# Designing a nanobody against a YafQ family toxin

The target is a YafQ family toxin from a type II toxin-antitoxin system of *Pseudomonas aeruginosa*. The binding site combines exposed loops, a short stretch of strand and helical residues near the C-terminus.

Target sequence: MNREAVLHEQFKRELHNEKQAGRDLTKLKQAMQILSQGGVLPFEYCDGPLVSGQGSHTCVVGIGLHLIYKVDVEMGWVVFARLGSSSIFE

Starting nanobody: QVQLQESGGGLVQPGGSLRLSCAASGFVSRILFMRWYRQAPGEEREFVAFILRKKGITNYADSVKGRFTISRDNGKNTLYLQMNSLKPEDTAVYFCVAIDKEGQPSWGQGTQVTVSS

Predicted complex (target, then binder):
């Protein structure tokens, strides 16, 4: 069951910054593909809920690289919200 | 580089309580998250509870909300899971994981919880 991928403006800026830094984004691309296909991330992504009852998740998509995403079940979306170092949790 | 040791599992009657401990050692200052997961026989690992070390934010799976409480002791690197009102469905091996700022996970060996009359 596919989900529509929605990129939050902050995620777009953060992704651009990571691309400019030459970051290896292979694991991120794989994660986004799995989530957009309606899948659940493999265990090695260390995926888990971030905010109770809101569908927000955090996972690891590279060395020192964290993704925050949200599944909106009502709309059938996966929203990519944040990308970056552990500082995105501060 | 972070080592985790779970303890406190055992056999308990439905409606009973257990407190699990997860002692962290090694380079514990780098820990970003700590979580509890569980795995019943023939099933995938299931998220149970989460704590964000820096902000103290907690989160729980819907199936355990109101019954389980995650906490940590002051000054020690020990994570606790207080499990109240236990049900047969809570029977599983419970795993602790610490995820550092680089995203590297360190897993404990697990502790068995069995809820049976």
């Amino acid at each position: 069951m596919n989900r529509e991928a929605v990129l939050h403006e902050q995620f777009k800026r953060e992704l651009h910054n990571e691309k400019q830094a030459g970051r290896d984004l292979t694991k991120l691309k794989q994660a986004m593909q799995i989530l957009s296909q309606g899948g659940v991330l493999p265990f090695e992504y260390c995926d888990g809920p971030l905010v109770s009852g809101q569908g927000s998740h955090t996972c690891v998509v590279g060395i020192g690289l964290h993704l925050i995403y949200k599944v909106d079940v009502e709309m059938g979306w996966v929203v990519f919200a944040r990308l970056g170092s552990s500082s995105i949790f501060e | 580089q972070v080592q985790l040791q779970e303890s406190g599992g055992g056999l308990v009657q439905p409606g009973g309580s257990l407190r699990l401990s997860c002692a962290a050692s090694g380079f514990v200052s780098r820990i970003l998250f700590m979580r509890w997961y569980r795995q019943a026989p023939g099933e995938e690992r299931e998220f149970v509870a989460f704590i964000l070390r820096k902000k103290g934010i907690t989160n729980y799976a819907d199936s355990v909300k109101g019954r389980f409480t995650i906490s940590r002791d002051n000054g020690k690197n020990t994570l606790y899971l207080q499990m109240n009102s236990l049900k047969p469905e809570d029977t599983a091996v419970y795993f602790c994981v610490a995820i550092d700022k680089e995203g590297q996970p360190s897993w404990g060996q697990g502790t068995q919880v069995t809820v049976s009359s």

Numbering runs sequentially along each chain and follows no antibody scheme. All structures and binding effects here are computed, with nothing measured. Each candidate is made from, and compared with, the best design so far, which I call the template.

## CDR1, CDR2 and the target's central strand

F33Y, within CDR1 of the binder, is predicted to favor binding. Phe33 lies against target Thr58 and Phe89, whereas Tyr33 keeps only Thr58. Meanwhile, binder Arg35 gains a hydrogen bond to the backbone of target Thr58 and a contact with Gly48. The added hydroxyl may suit this partly polar surface and help its neighbor settle. This candidate becomes the template.

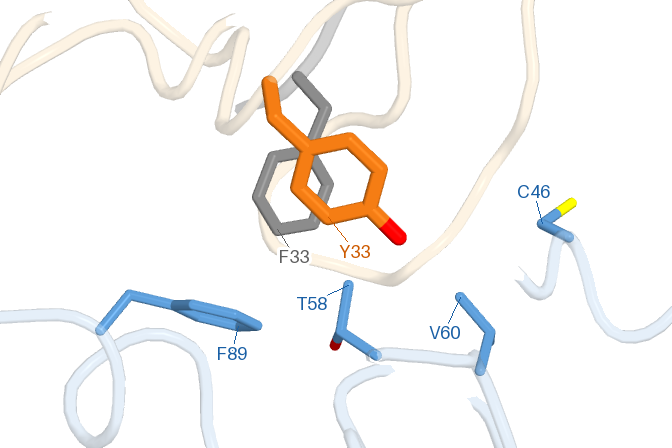
F33Y near target Cys46, Thr58, Val60 and Phe89, with the old side chain in gray, the new one in orange and target residues in blue. Throughout, dashed lines are the polar contacts of just the one model drawn; some don't hold up in repeat predictions, and the text doesn't count them.

My guess from the modelling is that R35Y, F50M, N59F and G103V together weaken binding severely. In the template, Arg35 hydrogen-bonds to the backbone of target Cys46 and Thr58, Phe50 rests on target Leu50, Asn59 engages target Pro49 through Ser52, and Gly103 grazes the target. The candidate has no reliable bound pose. Losing two polar side chains that bond to backbone could be costly, but no single replacement can be blamed.

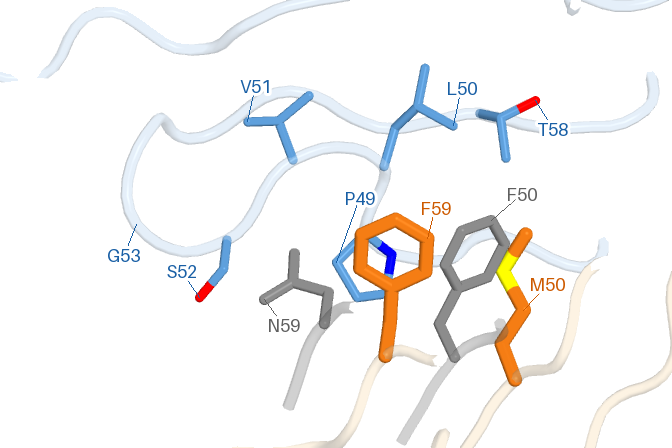
N59F and F50M beside target Pro49, Leu50, Val51, Ser52 and Thr58.

Following L52M in CDR2, the complex shows impaired predicted binding. Both leucine and methionine touch target Phe89, so the contacts do not explain the drop. The branched, less flexible leucine may simply fit that ring better, and it stays.

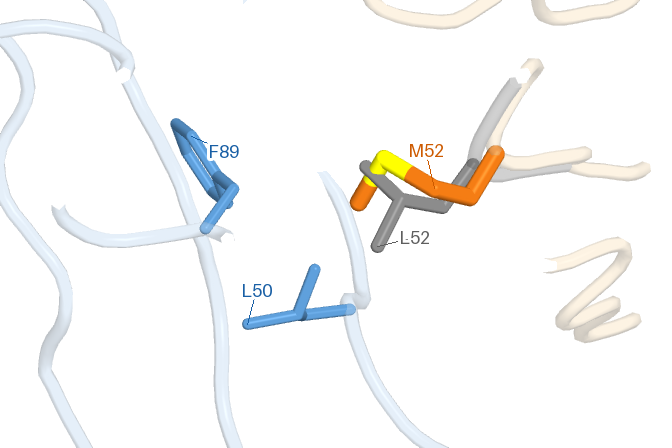
L52M with target Leu50 and Phe89.

V28T in CDR1 has a roughly neutral predicted influence on binding. Neither side chain makes lasting contact with the target. Binder Tyr37 loses its hydrogen bond to the backbone of target Asp47, at no evident cost. The template keeps Val28.

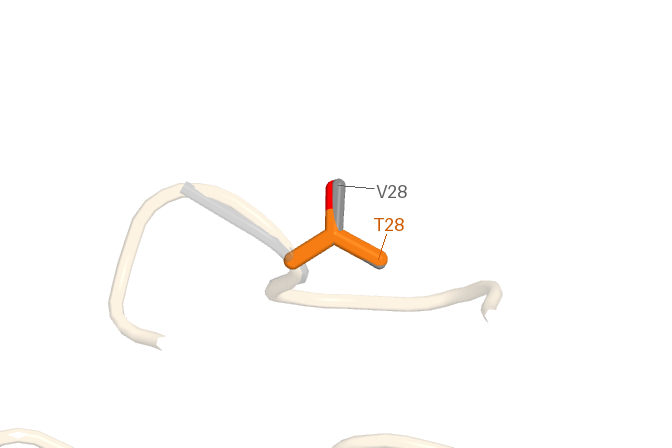
V28T, with no target residue close enough to be drawn.

## CDR3 and the patch around target Val60

I expect from the prediction that M34Q, T58I, I99V and G103A together strengthen binding. In CDR3, Val99 retains isoleucine's contact with target Cys46 and adds Val60. Where Gly103 only brushes the surface, Ala103 nestles against target Val60, Gly64, Leu65 and His66. Binder position 34 makes no steady contact before or after, and position 58 loses a faint one with target Ser52.

Elsewhere, binder Arg35 gains a bond to the backbone of target Gly48, and binder Trp107 reaches Cys46. An alanine methyl filling a shallow hollow is an appealing explanation, but the replacements are not tested separately. All four enter the template.

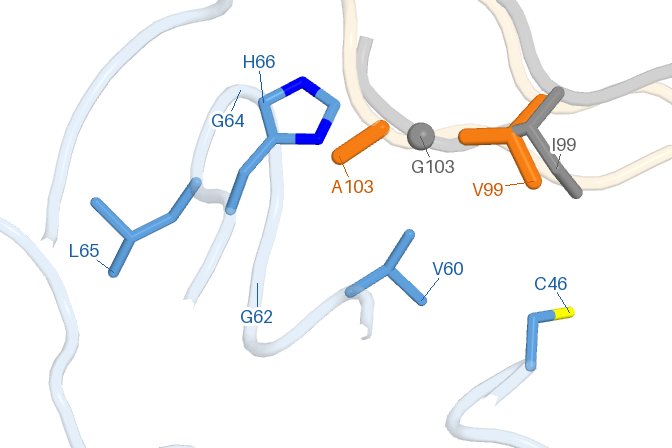
G103A and I99V against target Cys46, Val60, Gly64, Leu65 and His66.

Following P105I in CDR3, the modelled complex shows essentially unchanged binding. Pro105 touches target Cys46, and isoleucine reaches both Cys46 and Val60. Binder Val97 picks up a contact with Cys46 while Trp107 loses its own, so packing seems merely redistributed. Proline stays.

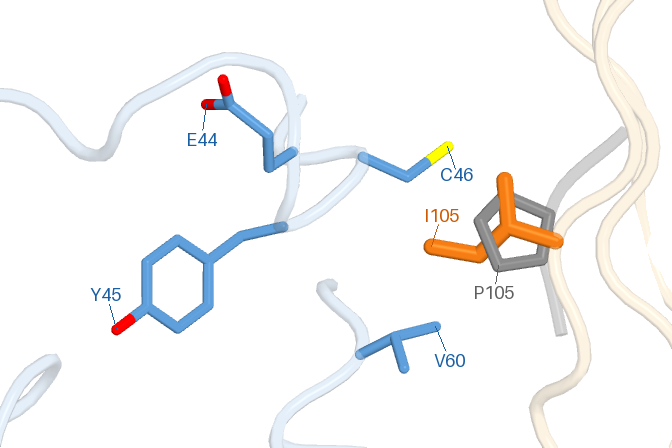
P105I near target Glu44, Tyr45, Cys46 and Val60.

## The binder's face across target Thr58 and Phe89

Y33L within the binding region is predicted to disfavor binding strongly. Tyrosine sits firmly on target Thr58, which leucine hardly reaches. A shorter hydrophobic side chain apparently cannot stand in for the broad ring.

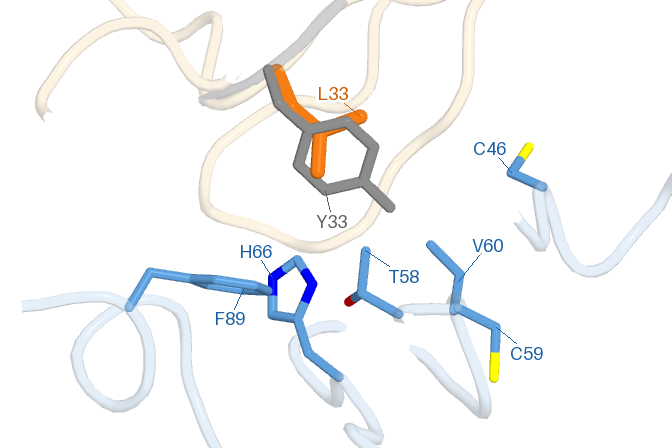
Y33L facing target Thr58, with Cys46, Val60, His66 and Phe89 nearby.

My reading of the prediction is that R35G, F50V, L52R and K101S together weaken binding drastically. In the template, Arg35 bonds to the backbone of target Gly48, Pro49 and Thr58. Phe50 covers target Leu50, Leu52 meets target Phe89, and Lys101 touches target Ser86 while its backbone bonds to His66. No dependable pose emerges for the candidate. Three side chains shrink and a hydrophobic one becomes charged, leaving several possible causes.

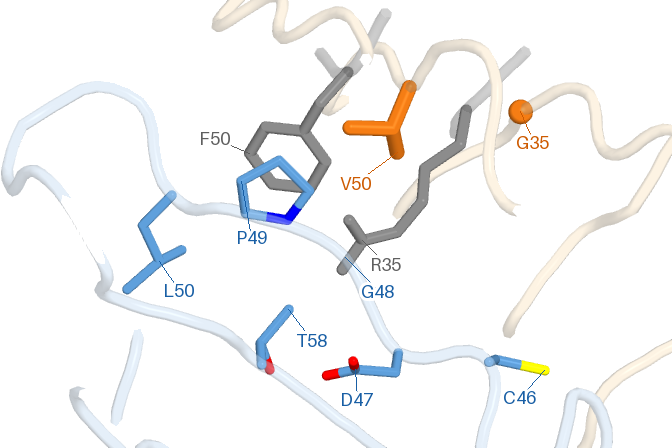
R35G and F50V alongside target Cys46 through Leu50, and Thr58.

## CDR3 and CDR1 side chains from target Cys46 to Phe89

Following P105N, the complex shows impaired binding in the model. Asparagine keeps proline's contact with target Cys46 and even adds a hydrogen bond to the backbone of target Glu44. Since isoleucine is tolerated here, I infer that the spot prefers a nonpolar side chain. The new bond may not repay the cost of stripping water from an amide.

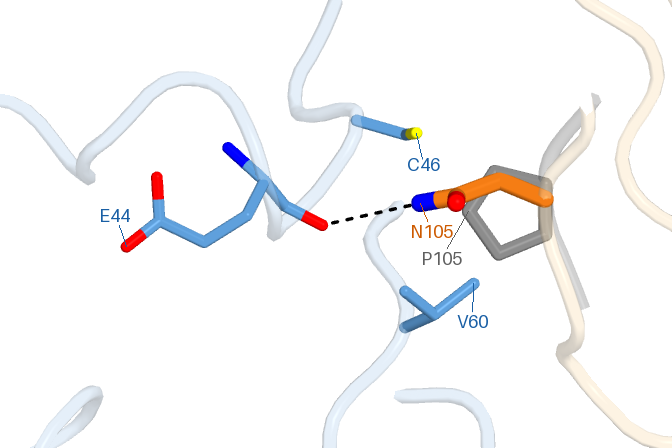
P105N near target Glu44, Cys46 and Val60.

L32S in CDR1 strongly disfavors predicted binding. Leu32 lies against target Ser86 and Phe89, and with serine the model cannot settle on a pose. A small polar side chain probably leaves the target's aromatic ring without a hydrophobic partner.

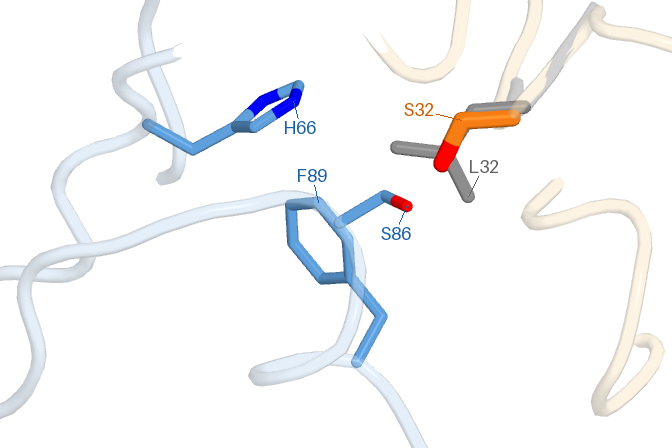
L32S beside target His66, Ser86 and Phe89.

Going by the computation, my guess is that Y33N greatly weakens binding. Asparagine loses tyrosine's hold on target Thr58 and finds no steady substitute. Binder Arg35 also loses its bonds to the backbone of target Gly48 and Thr58, along with its packing on Gly48. New contacts from binder Phe50 to Thr58, and from binder Asn59 to the backbone of target Pro49, do not compensate. Polarity without the ring seems insufficient.

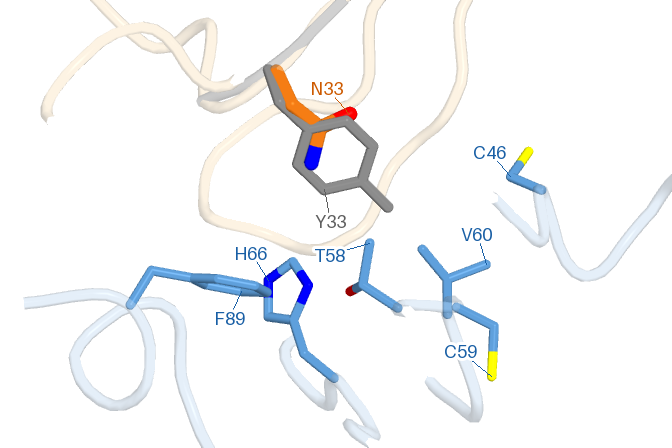
Y33N facing target Thr58, with Cys46, Val60, His66 and Phe89 around it.

Following A103W in CDR3, the complex shows badly impaired predicted binding. Alanine fits among target Val60, Gly64, Leu65 and His66, while tryptophan yields no trustworthy pose. The hollow probably has room for a methyl group but not a bulky indole.

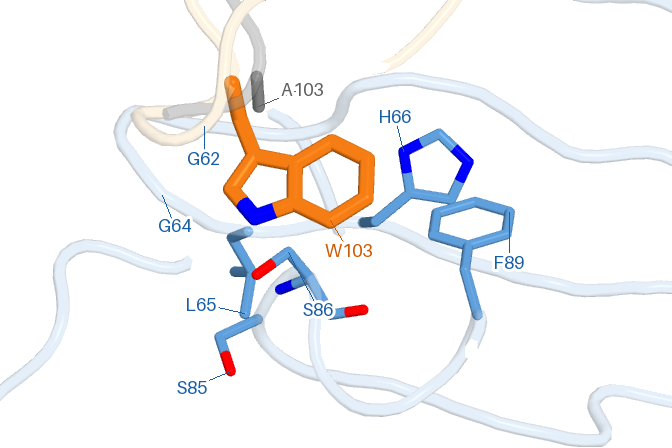
A103W beside target Gly62, Gly64, Leu65, His66 and Phe89.

L32R within the binding region is predicted to disfavor binding heavily. In place of leucine's contacts with target Ser86 and Phe89, there is no credible pose at all. Target Glu90 is nearby, but an opposite charge brings no rescue. Taken with the serine result, this suggests that position 32 needs hydrophobic packing.

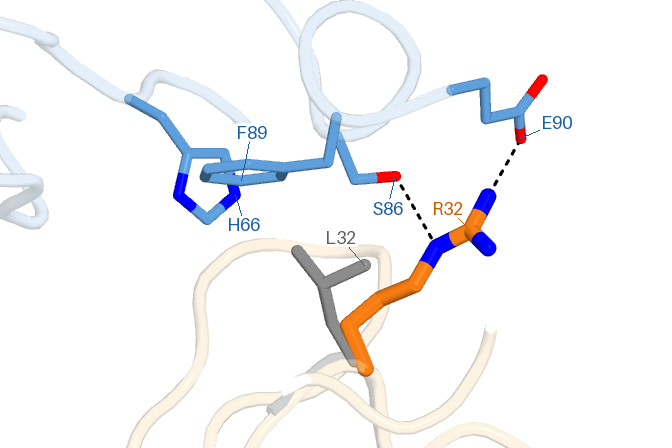
L32R near target His66, Ser86, Phe89 and Glu90.

## Around target His66, Thr58 and Val60

My model-based guess is that D100T in CDR3 strengthens binding. Aspartate and threonine both only graze target His66, so the contacts offer no explanation. Removing a negative charge or changing the loop's preferred shape might matter. Thr100 joins the template.

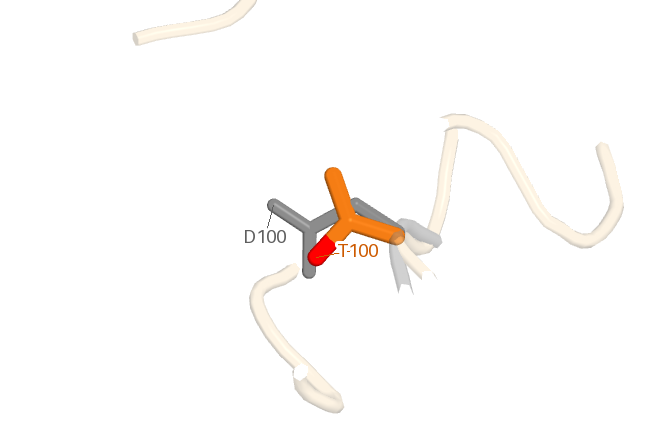
D100T, with no target residue near enough to be shown.

Following Y33F, which restores the starting residue, the complex shows impaired computed binding. Phenylalanine still rests on target Thr58, though binder Asn59 loses a hydrogen bond to target Ser52. The penalty is milder than with leucine or asparagine, suggesting that the ring does much of the work and the hydroxyl adds to it. Tyrosine stays.

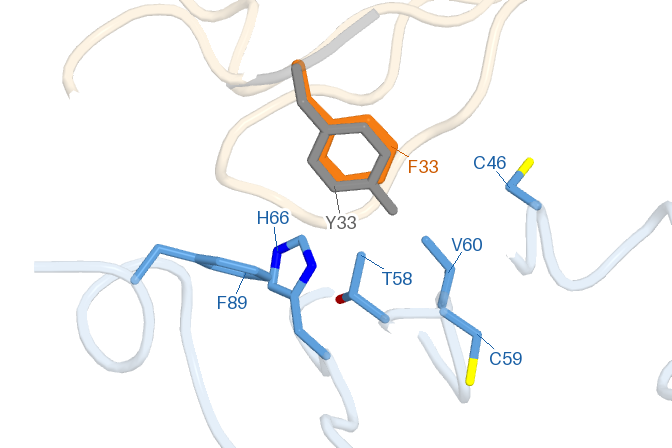
Y33F over target Thr58, with Cys46, Val60, His66 and Phe89 nearby.

P105I, now on the template carrying Thr100, has an approximately neutral influence on predicted binding. Isoleucine again adds target Val60 to the Cys46 contact, and binder Arg35 gains a bond to the backbone of target Pro49. However, binder Ala103 loses target Leu65, and binder Trp107 loses Cys46. The gains and losses appear to cancel, and proline is retained.

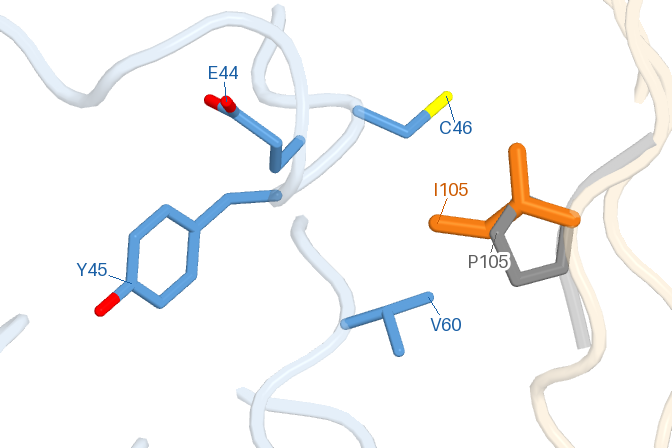
P105I beside target Glu44, Tyr45, Cys46 and Val60.

I expect from the modelling that Y33H, F50M, V97F and A103W together weaken binding severely. In the template, Tyr33 contacts target Thr58, Phe50 contacts target Leu50, Val97 skims target Cys46, and Ala103 occupies the hollow by target Leu65. The candidate has no convincing pose. A103W is already very damaging alone, so this says little about the other three replacements.

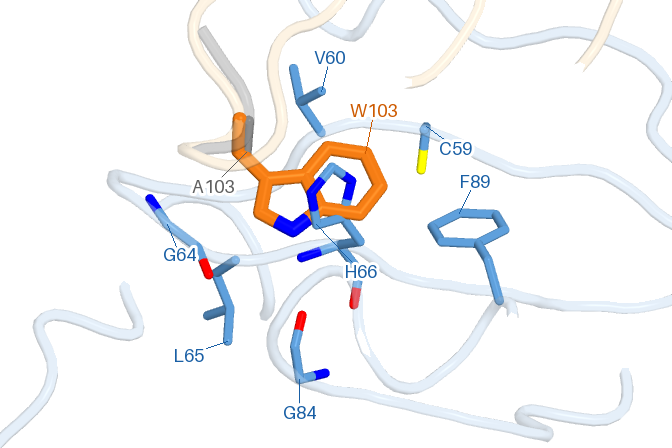
A103W, with the candidate laid onto the template's pose, near target Val60, Gly64, Leu65, His66 and Phe89.

## What this target wants from a binder

The best design carries F33Y, M34Q, T58I, I99V, D100T and G103A. Its predicted binding is far better than that of the starting nanobody, and its interface is modelled with confidence.

Final sequence: QVQLQESGGGLVQPGGSLRLSCAASGFVSRILYQRWYRQAPGEEREFVAFILRKKGIINYADSVKGRFTISRDNGKNTLYLQMNSLKPEDTAVYFCVAVTKEAQPSWGQGTQVTVSS

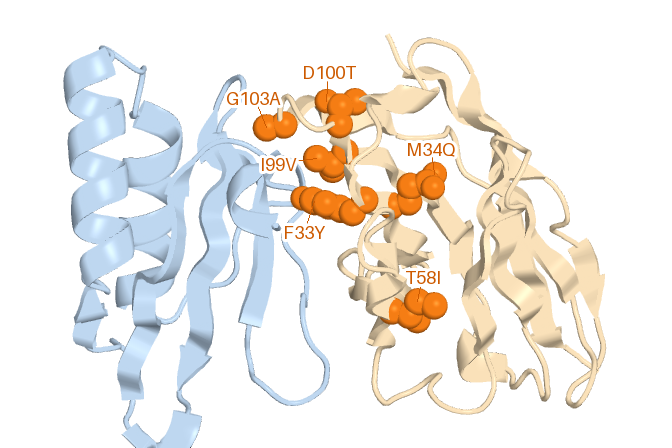
The whole final complex, with the target in pale blue, the binder in pale orange and side chains that differ from the start as orange spheres.

The predictions favor leucines at binder positions 32 and 52 against target Phe89, and tyrosine at 33 over target Thr58. In CDR3 they favor a small side chain at 103, where alanine meets target Val60 and Gly64 through His66. They also prefer a nonpolar proline or isoleucine at 105 and threonine over aspartate at 100.

Other contacts look worth preserving, although no single replacement tests them. Binder Arg35 and Tyr37 bond to the backbone of the target's Cys46–Gly48 loop, Asn59 and Lys65 bond to target Ser52, and the backbone of Lys101 and Glu102 bonds to target His66 and Gly64. Binder Phe47, Phe50, Val99 and Trp107 supply packing across target Pro49, Leu50, Cys46 and Phe43.

The predictions argue against serine or arginine at 32, losing the ring at 33, methionine at 52, tryptophan at 103 and asparagine at 105. At this site, an extra contact or hydrogen bond does not by itself improve predicted binding.